Biochemist: The target is a bacterial ester cyclase: MIPSEEKERADRHKALVREFIDAINTQNWNKLDEVVAIDFVRHSDAAGKPGICNRDQLKEFLRRELETFPDAFESIEDILAEGDKVAVRQRFEGTQLGWMGSYPPSGKKLKAEYIAIYRVQNNQILEAWAEWDNLNGLRQLGHV

The starting minibinder is: MKLTKEEKEEIKENLYAVRRAIVKYLVDIYANVEGLSEEEKELIALMIKMVFEVFEELINKVDE

Folding the sequences together gives this model.
């Protein structure tokens, strides 16, 4: 692939991931249907089992996240693209007003940085890897 | 007169932005205003849920 084509591909992939994150931040479910593949998979040991194994499960996870953190917001701190991958240093912020599993609402704010890798295919996000520090999150919310 | 696809998207973007602003304000009251009873906090949580429900209906109607 010639250098200008690789740069153009990288720019397209970054733009797609920015649209994805913006759709999450605005709860634009129709935009998620456009930018996320129906057979989307997210890999995460931090999330536990069962994971997210399709687009509908991603949307259900995001709706539940809003029940817990109604002001949830994802920021892009850094974004890099190469080949079919986009790496993002992301920041999650939210105030716990709902139940988080068995942890009651704390009213406290969570600020968590993490790195996510997204795989792009056919102009859609098909696969993601994301890991975060659950213990630090529980400490910030006063649950441990 | 029918709205273009572009006009519908602009309206929806504005509705999302307004919803986010309202929700942030209510969350701030819940978390930071001193002296709220548990009943008052529960009411604020209910208001937030209603805001999401109302705005989802409005956004869906833009596409109709």
């Amino acid at each position: 692939m010639i250098p200008s084509e690789e740069k153009e591909r990288a720019d397209r992939h970054k733009a797609l991931v920015r649209e994805f994150i913006d759709a999450i931040n605005t709860q634009n479910w129709n935009k998620l249907d456009e930018v996320v593949a129906i057979d989307f998979v997210r890999h995460s040991d931090a999330a536990g089992k069962p994971g997210i194994c399709n687009r509908d499960q991603l949307k259900e996870f995001l709706r539940r996240e809003l029940e817990t953190f109604p002001d949830a917001f994802e920021s892009i701190e850094d974004i890099l693209a190469e080949g079919d991958k986009v790496a993002v240093r992301q920041r999650f912020e939210g105030t716990q007003l709902g139940w988080m599993g068995s942890y009651p609402p704390s009213g406290k704010k969570l600020k968590a940085e993490y790195i996510a890798i997204y795989r792009v295919q056919n102009n859609q996000i098909l696969e993601a890897w994301a890991e975060w520090d659950n213990l630090n999150g529980l400490r910030q919310l006063g649950h441990v | 007169m029918k709205l273009t696809k572009e006009e519908k998207e602009e309206i929806k973007e504005n509705l999302y932005a307004v919803r986010r602003a309202i929700v942030k304000y209510l969350v701030d009251i819940y978390a930071n205003v001193e002296g709220l009873s548990e009943e008052e906090k529960e009411l604020i949580a209910l208001m937030i849920k209603m805001v999401f429900e109302v705005f989802e209906e409005l956004i869906n109607k833009v596409d109709e």

Structural biologist: All structures and binding changes here are computational predictions, unconfirmed by measurement.

Biochemist: Is the E56M mutant predicted to bind more strongly than the starting design?

Structural biologist: No, it is predicted to be far weaker. E56, on the binder's second helix, forms a salt bridge with target R63. With methionine there, the binder cannot be placed reliably, which suggests that the charge pair helps anchor it.

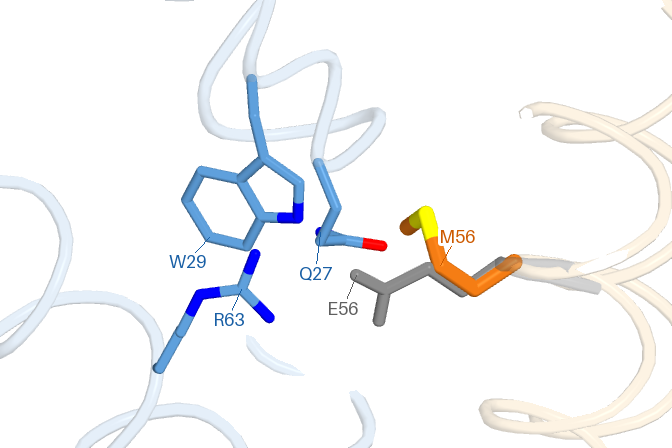
E56M laid onto the earlier pose near target Q27, W29 and R63, with the old side chain gray, the new one orange and target residues blue. In every panel, a dashed line is a polar contact in that particular model; a bond that most other predictions lack is treated as absent in the text.

Biochemist: What does Y30L do to binding?

Structural biologist: It greatly weakens predicted binding. Y30, on the binder's first helix, rests against target L97 and G107, while the mutant has no dependable binding arrangement. Leucine is hydrophobic too, but probably lacks the ring's reach and breadth.

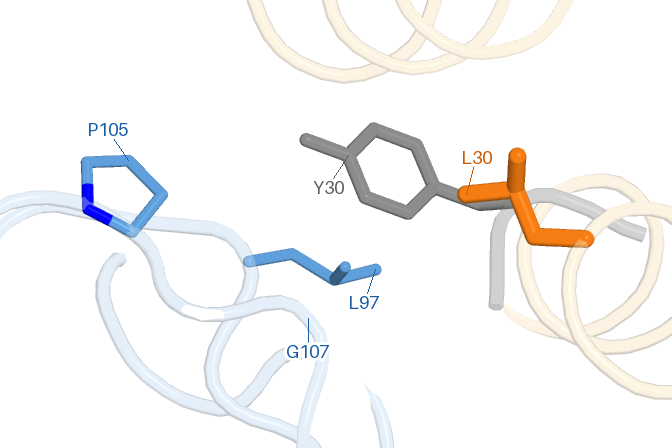
Y30L beside target L97, P105 and G107.

Biochemist: I need a binder at least as good as the running best. Does V27T clear that bar?

Structural biologist: No, it is expected to fall far short. Binder V27, in the first helix, nestles against target D71, T95 and L97. Threonine leaves the docking uncertain despite its similar shape, perhaps because trading a methyl for a hydroxyl puts a polar group where it is costly to bury.

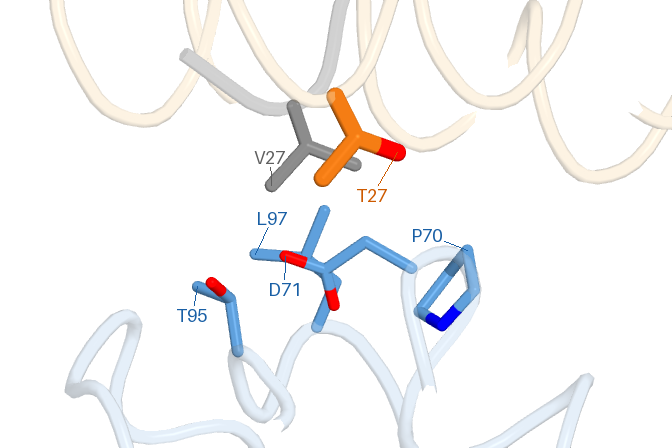
V27T among target P70, D71, T95 and L97.

Biochemist: Could V27L weaken the interaction?

Structural biologist: Yes, the prediction is a large loss, again without a trustworthy pose. Leucine stays nonpolar but is longer and branches farther out. Taken with threonine, it suggests that this spot needs both valine's compact shape and its hydrophobicity.

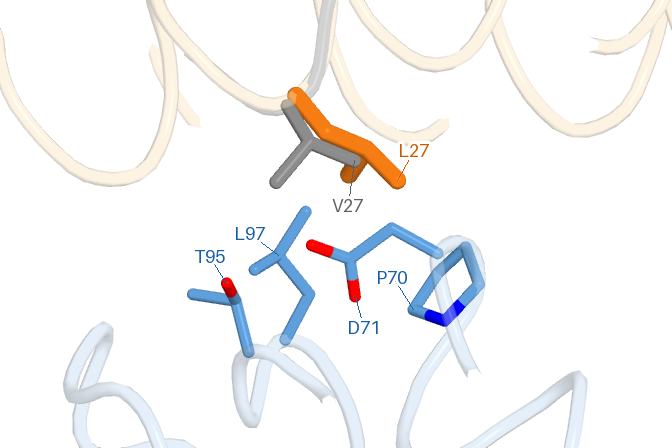
V27L laid onto the earlier pose, with target P70, D71, T95 and L97.

Biochemist: Is binding diminished in the K12N mutant?

Structural biologist: No, predicted binding is enhanced, and this becomes the running best. Binder K12, in the first helix, only grazes target N30, and asparagine makes no lasting contact. Elsewhere, binder F52 gains contact with target Q27, but the local contacts do not explain the improvement.

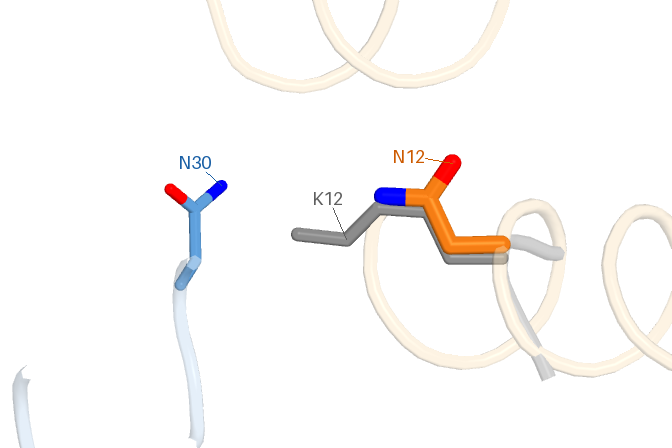
K12N near target N30.

Biochemist: Does I48Y make this a better or a worse binder?

Structural biologist: A worse one, as modelled. Binder I48, in the second helix, lies against target P70, and tyrosine reaches target L97 as well. Binder V27 also gains contact with P70, but binder R19 loses its packing against target Q27. The larger ring may shift the binder unfavorably.

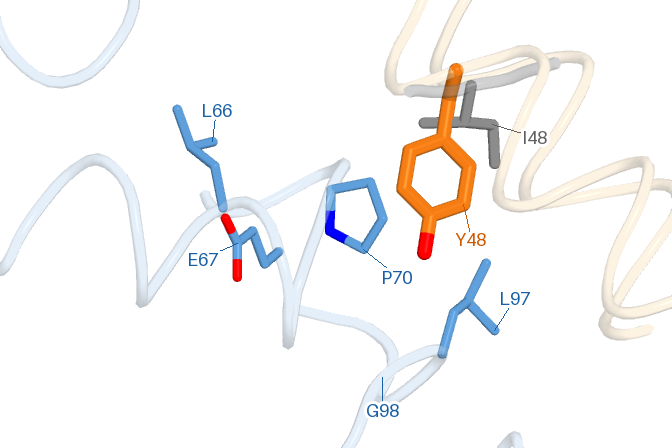
I48Y with target L66, E67, P70, L97 and G98.

Biochemist: Is the F52R mutant a stronger binder than the running best?

Structural biologist: Yes, it is predicted to be stronger, and it carries forward with K12N. Binder F52, in the second helix, contacts target Q27, L66 and P70. Arginine keeps only L66, while binder Y30 gains contact with target G107. Arginine may suit this partly polar surface because its aliphatic stem can cover leucine while its charged tip stays hydrated.

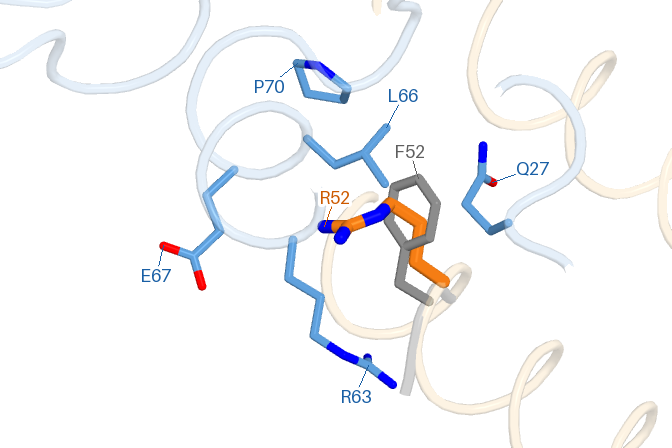
F52R with target Q27, R63, L66, E67 and P70.

Biochemist: What does N12K/Y16R/A45V do to binding?

Structural biologist: It strengthens computed binding and becomes the running best. The binder's restored K12 has no persistent contact. Its R16, in the first helix, lies against target T26 and N28 as tyrosine does, but without the hydrogen bond to N28. In the second helix, V45 brushes target L97, where alanine has no stable contact. Binder R52 gains a hydrogen bond to the target's L66 backbone, and binder D63 loses one to target N30. No single substitution can take the credit.

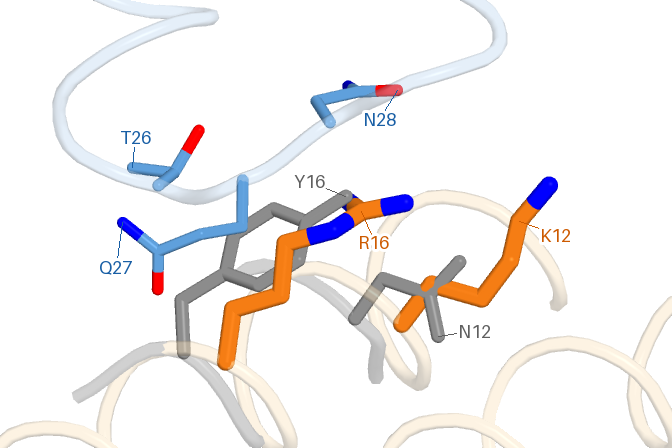
Y16R and N12K with target T26, Q27 and N28.

Biochemist: Does E56W at least match the running best?

Structural biologist: No, it is predicted to fall short. Tryptophan leans against target W29 but gives up the salt bridge to target R63. Binder R52 also trades its hydrogen bond to the target's L66 backbone for bonds to Q27 and the P70 backbone. These new contacts apparently cannot replace the charge pair.

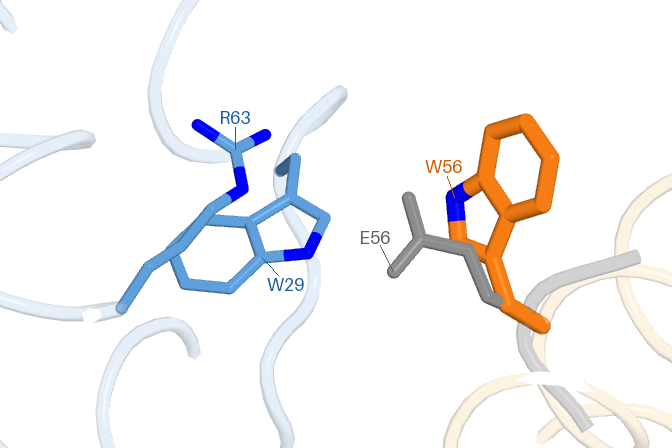
E56W beside target W29 and R63.

Biochemist: Could R16L weaken the interaction?

Structural biologist: Yes, it is expected to. Leucine keeps the contact with target T26 but loses N28. It may suit this polar patch less well than arginine, though that is a tentative reading.

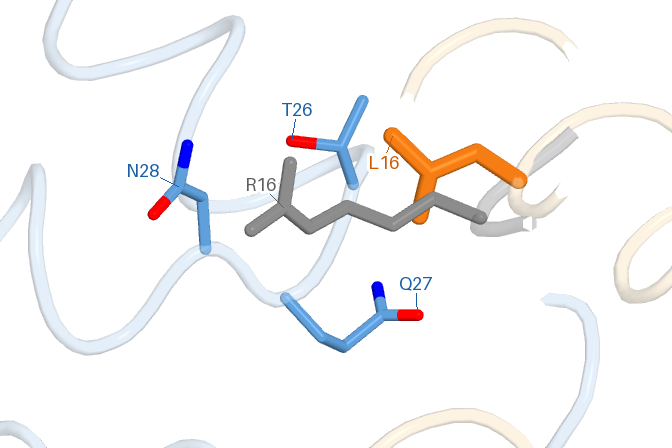
R16L beside target T26, Q27 and N28.

Biochemist: Is binding diminished in the K24R mutant?

Structural biologist: No, modelled binding is about the same, and the running best keeps lysine. At this first-helix position, both positive side chains only skim target D71. Binder R52 loses its hydrogen bond to the target's L66 backbone, so that bond seems dispensable.

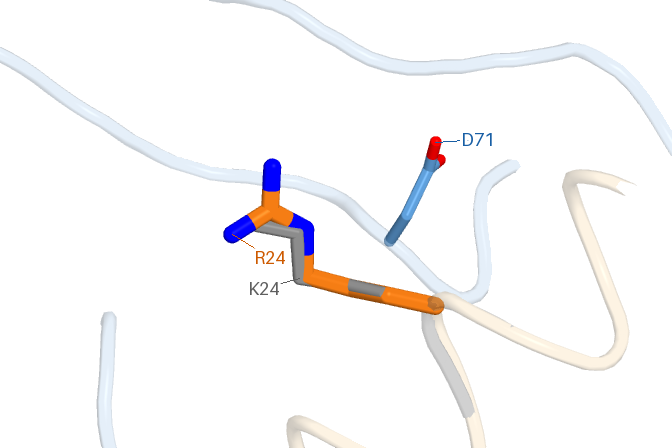
K24R near target D71.

Biochemist: Does A31P give a better or a worse binder?

Structural biologist: A worse one, by prediction. Binder A31 lightly touches target T95 and G107, and proline keeps only the touch on G107. Binder K24 comes close to the like-charged target K109, and binder R52 loses its bond to the target backbone. Proline lacks an amide hydrogen and may distort this part of the first helix.

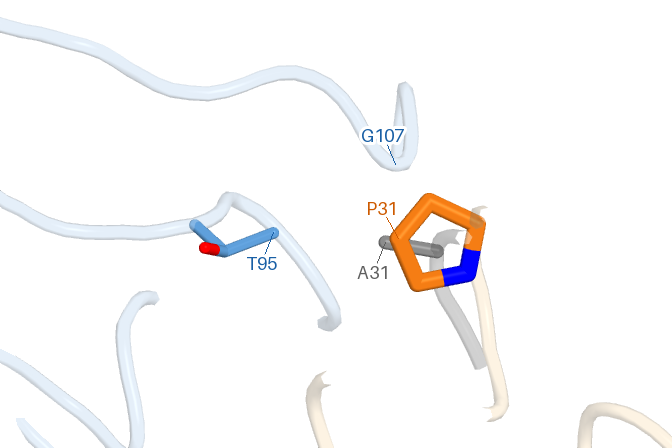
A31P beside target T95 and G107.

Biochemist: Is the R20K mutant stronger than the running best?

Structural biologist: No, it is predicted to be about equivalent, and arginine stays. Binder R20, in the first helix, rests on target F73, which lysine only just reaches. The fuller contact seems to add little.

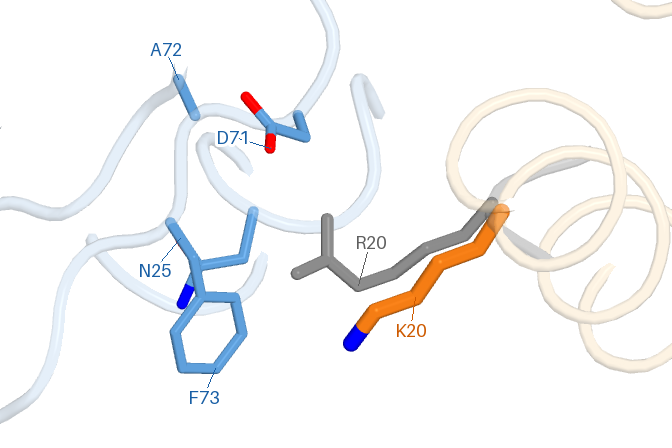
R20K with target N25, D71, A72 and F73.

Biochemist: What does A31M do to binding?

Structural biologist: It weakens predicted binding. Methionine meets target T95 and G107 more fully than alanine, but binder Y30 loses its contact with G107, and binder R52 its bond to the target's L66 backbone. The extra bulk may crowd the neighboring tyrosine out of place.

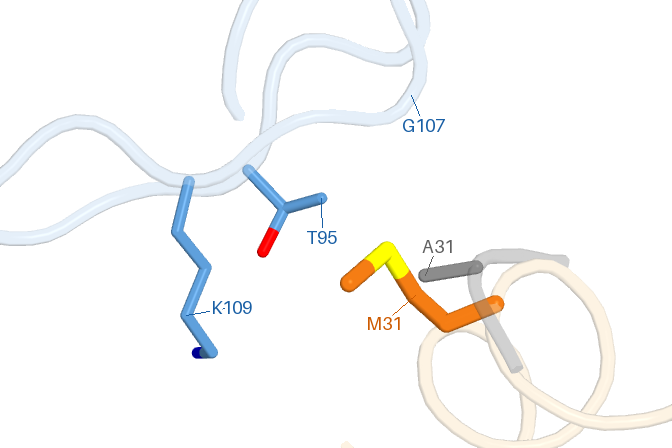
A31M with target T95, G107 and K109.

Biochemist: Is R16I at least as good as the running best?

Structural biologist: Yes, it is expected to roughly match it, though it is not carried forward. Like leucine, isoleucine retains target T26 and loses N28. Losing N28 therefore cannot alone account for leucine's result, and the contacts do not explain why the two differ.

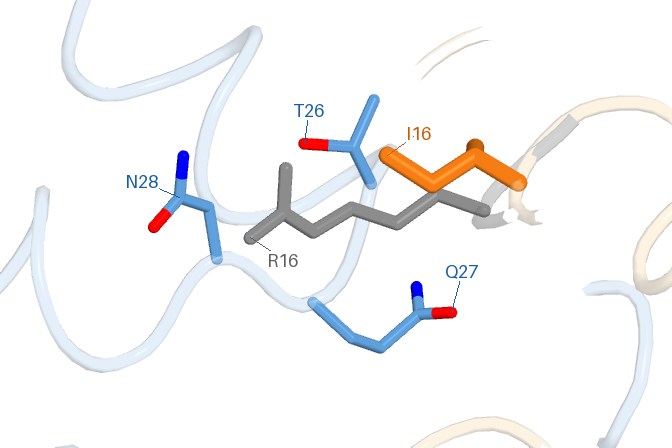
R16I beside target T26, Q27 and N28.

Biochemist: Could E56R weaken the interaction?

Structural biologist: Yes, weaker binding is predicted. The salt bridge to target R63 disappears, and the new arginine finds no steady partner. Binder R52 moves its hydrogen bond from the target's L66 backbone to that of P70. As with methionine and tryptophan, the missing negative charge is the likely cause.

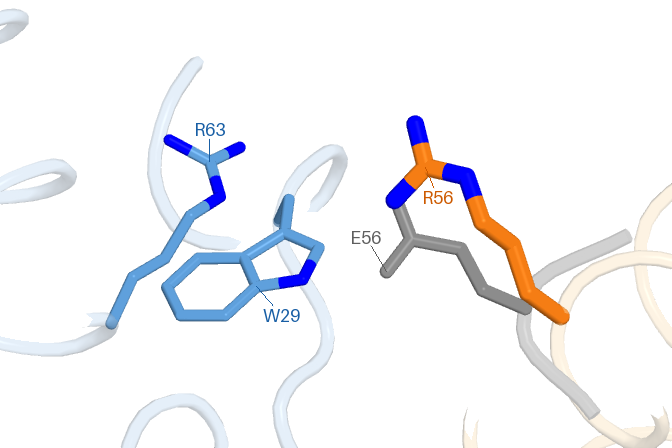
E56R beside target W29 and R63.

Biochemist: Is binding diminished in the R16H/V45Y/E56I mutant?

Structural biologist: Yes, computed binding is greatly diminished. Binder H16 keeps only target T26, and binder I56 exchanges the salt bridge for glancing contacts with target T26 and Q27. Binder Y45 gains a hydrogen bond to the target's E67 backbone and lies against P70 and L97. Meanwhile, binder R19 loses its hydrogen bonds to target T26 and Q27, and binder V23 slides from target P70 to D71. The lost polar contacts probably outweigh the gains, but the blame cannot be pinned on one substitution.

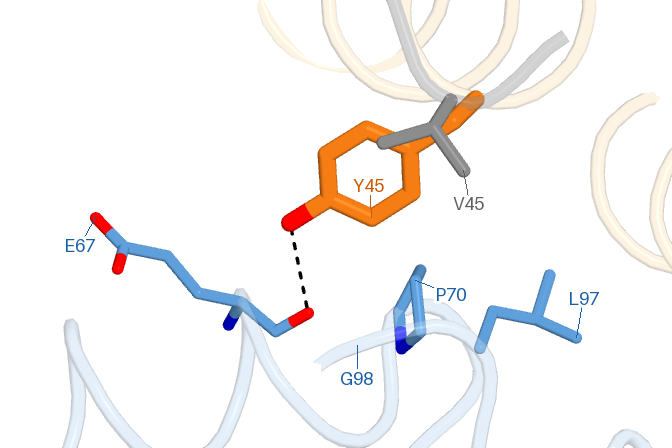
V45Y with target E67, P70, L97 and G98.

Biochemist: Does R19Q make a better or a worse binder?

Structural biologist: A worse one, according to the prediction. Binder R19, in the first helix, hydrogen-bonds to the target's T26 backbone and to Q27, whereas glutamine merely brushes Q27. It can donate hydrogen bonds too, but is probably too short to make these.

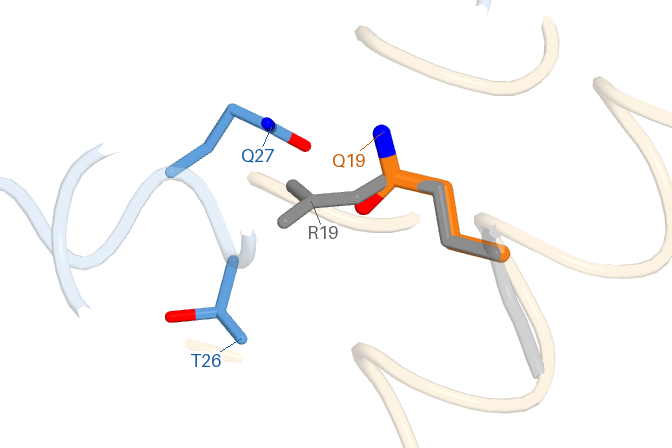
R19Q beside target T26 and Q27.

Biochemist: Which design is best overall?

Structural biologist: The one carrying Y16R/A45V/F52R, with position 12 back to lysine. It is predicted to bind far better than the starting design, and its interface is modelled with confidence.

Its sequence is: MKLTKEEKEEIKENLRAVRRAIVKYLVDIYANVEGLSEEEKELIVLMIKMVREVFEELINKVDE

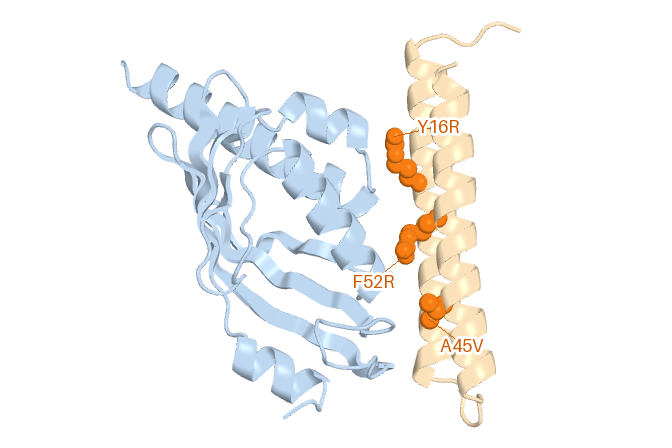
The final complex, with the target pale blue, the binder pale orange and the side chains that differ from the start as orange spheres.

Biochemist: What does this target want from a binder?

Structural biologist: The predictions favor a closely fitted nonpolar patch supported by polar anchors. In the patch, binder V23 and I48 cover target P70, a compact valine at 27 meets target D71, T95 and L97, and a tyrosine at 30 spans target L97 and G107. The anchors are a glutamate at binder position 56 for target R63, and a long hydrogen-bond donor, arginine, at 19 for target T26 and Q27.

They also favor arginine over phenylalanine at binder position 52, beside target L66, and a small alanine at 31. There is some freedom at the binder's positions 20 and 24, where lysine or arginine serves, and at 16, which accepts arginine or isoleucine more readily than leucine.

The predictions argue against removing the binder's negative charge at 56, shortening 19 or 30, making 27 larger or polar, and putting tyrosine at 48 or proline or methionine at 31. They favor preserving the existing fit over adding bulky side chains that gain a contact while displacing another.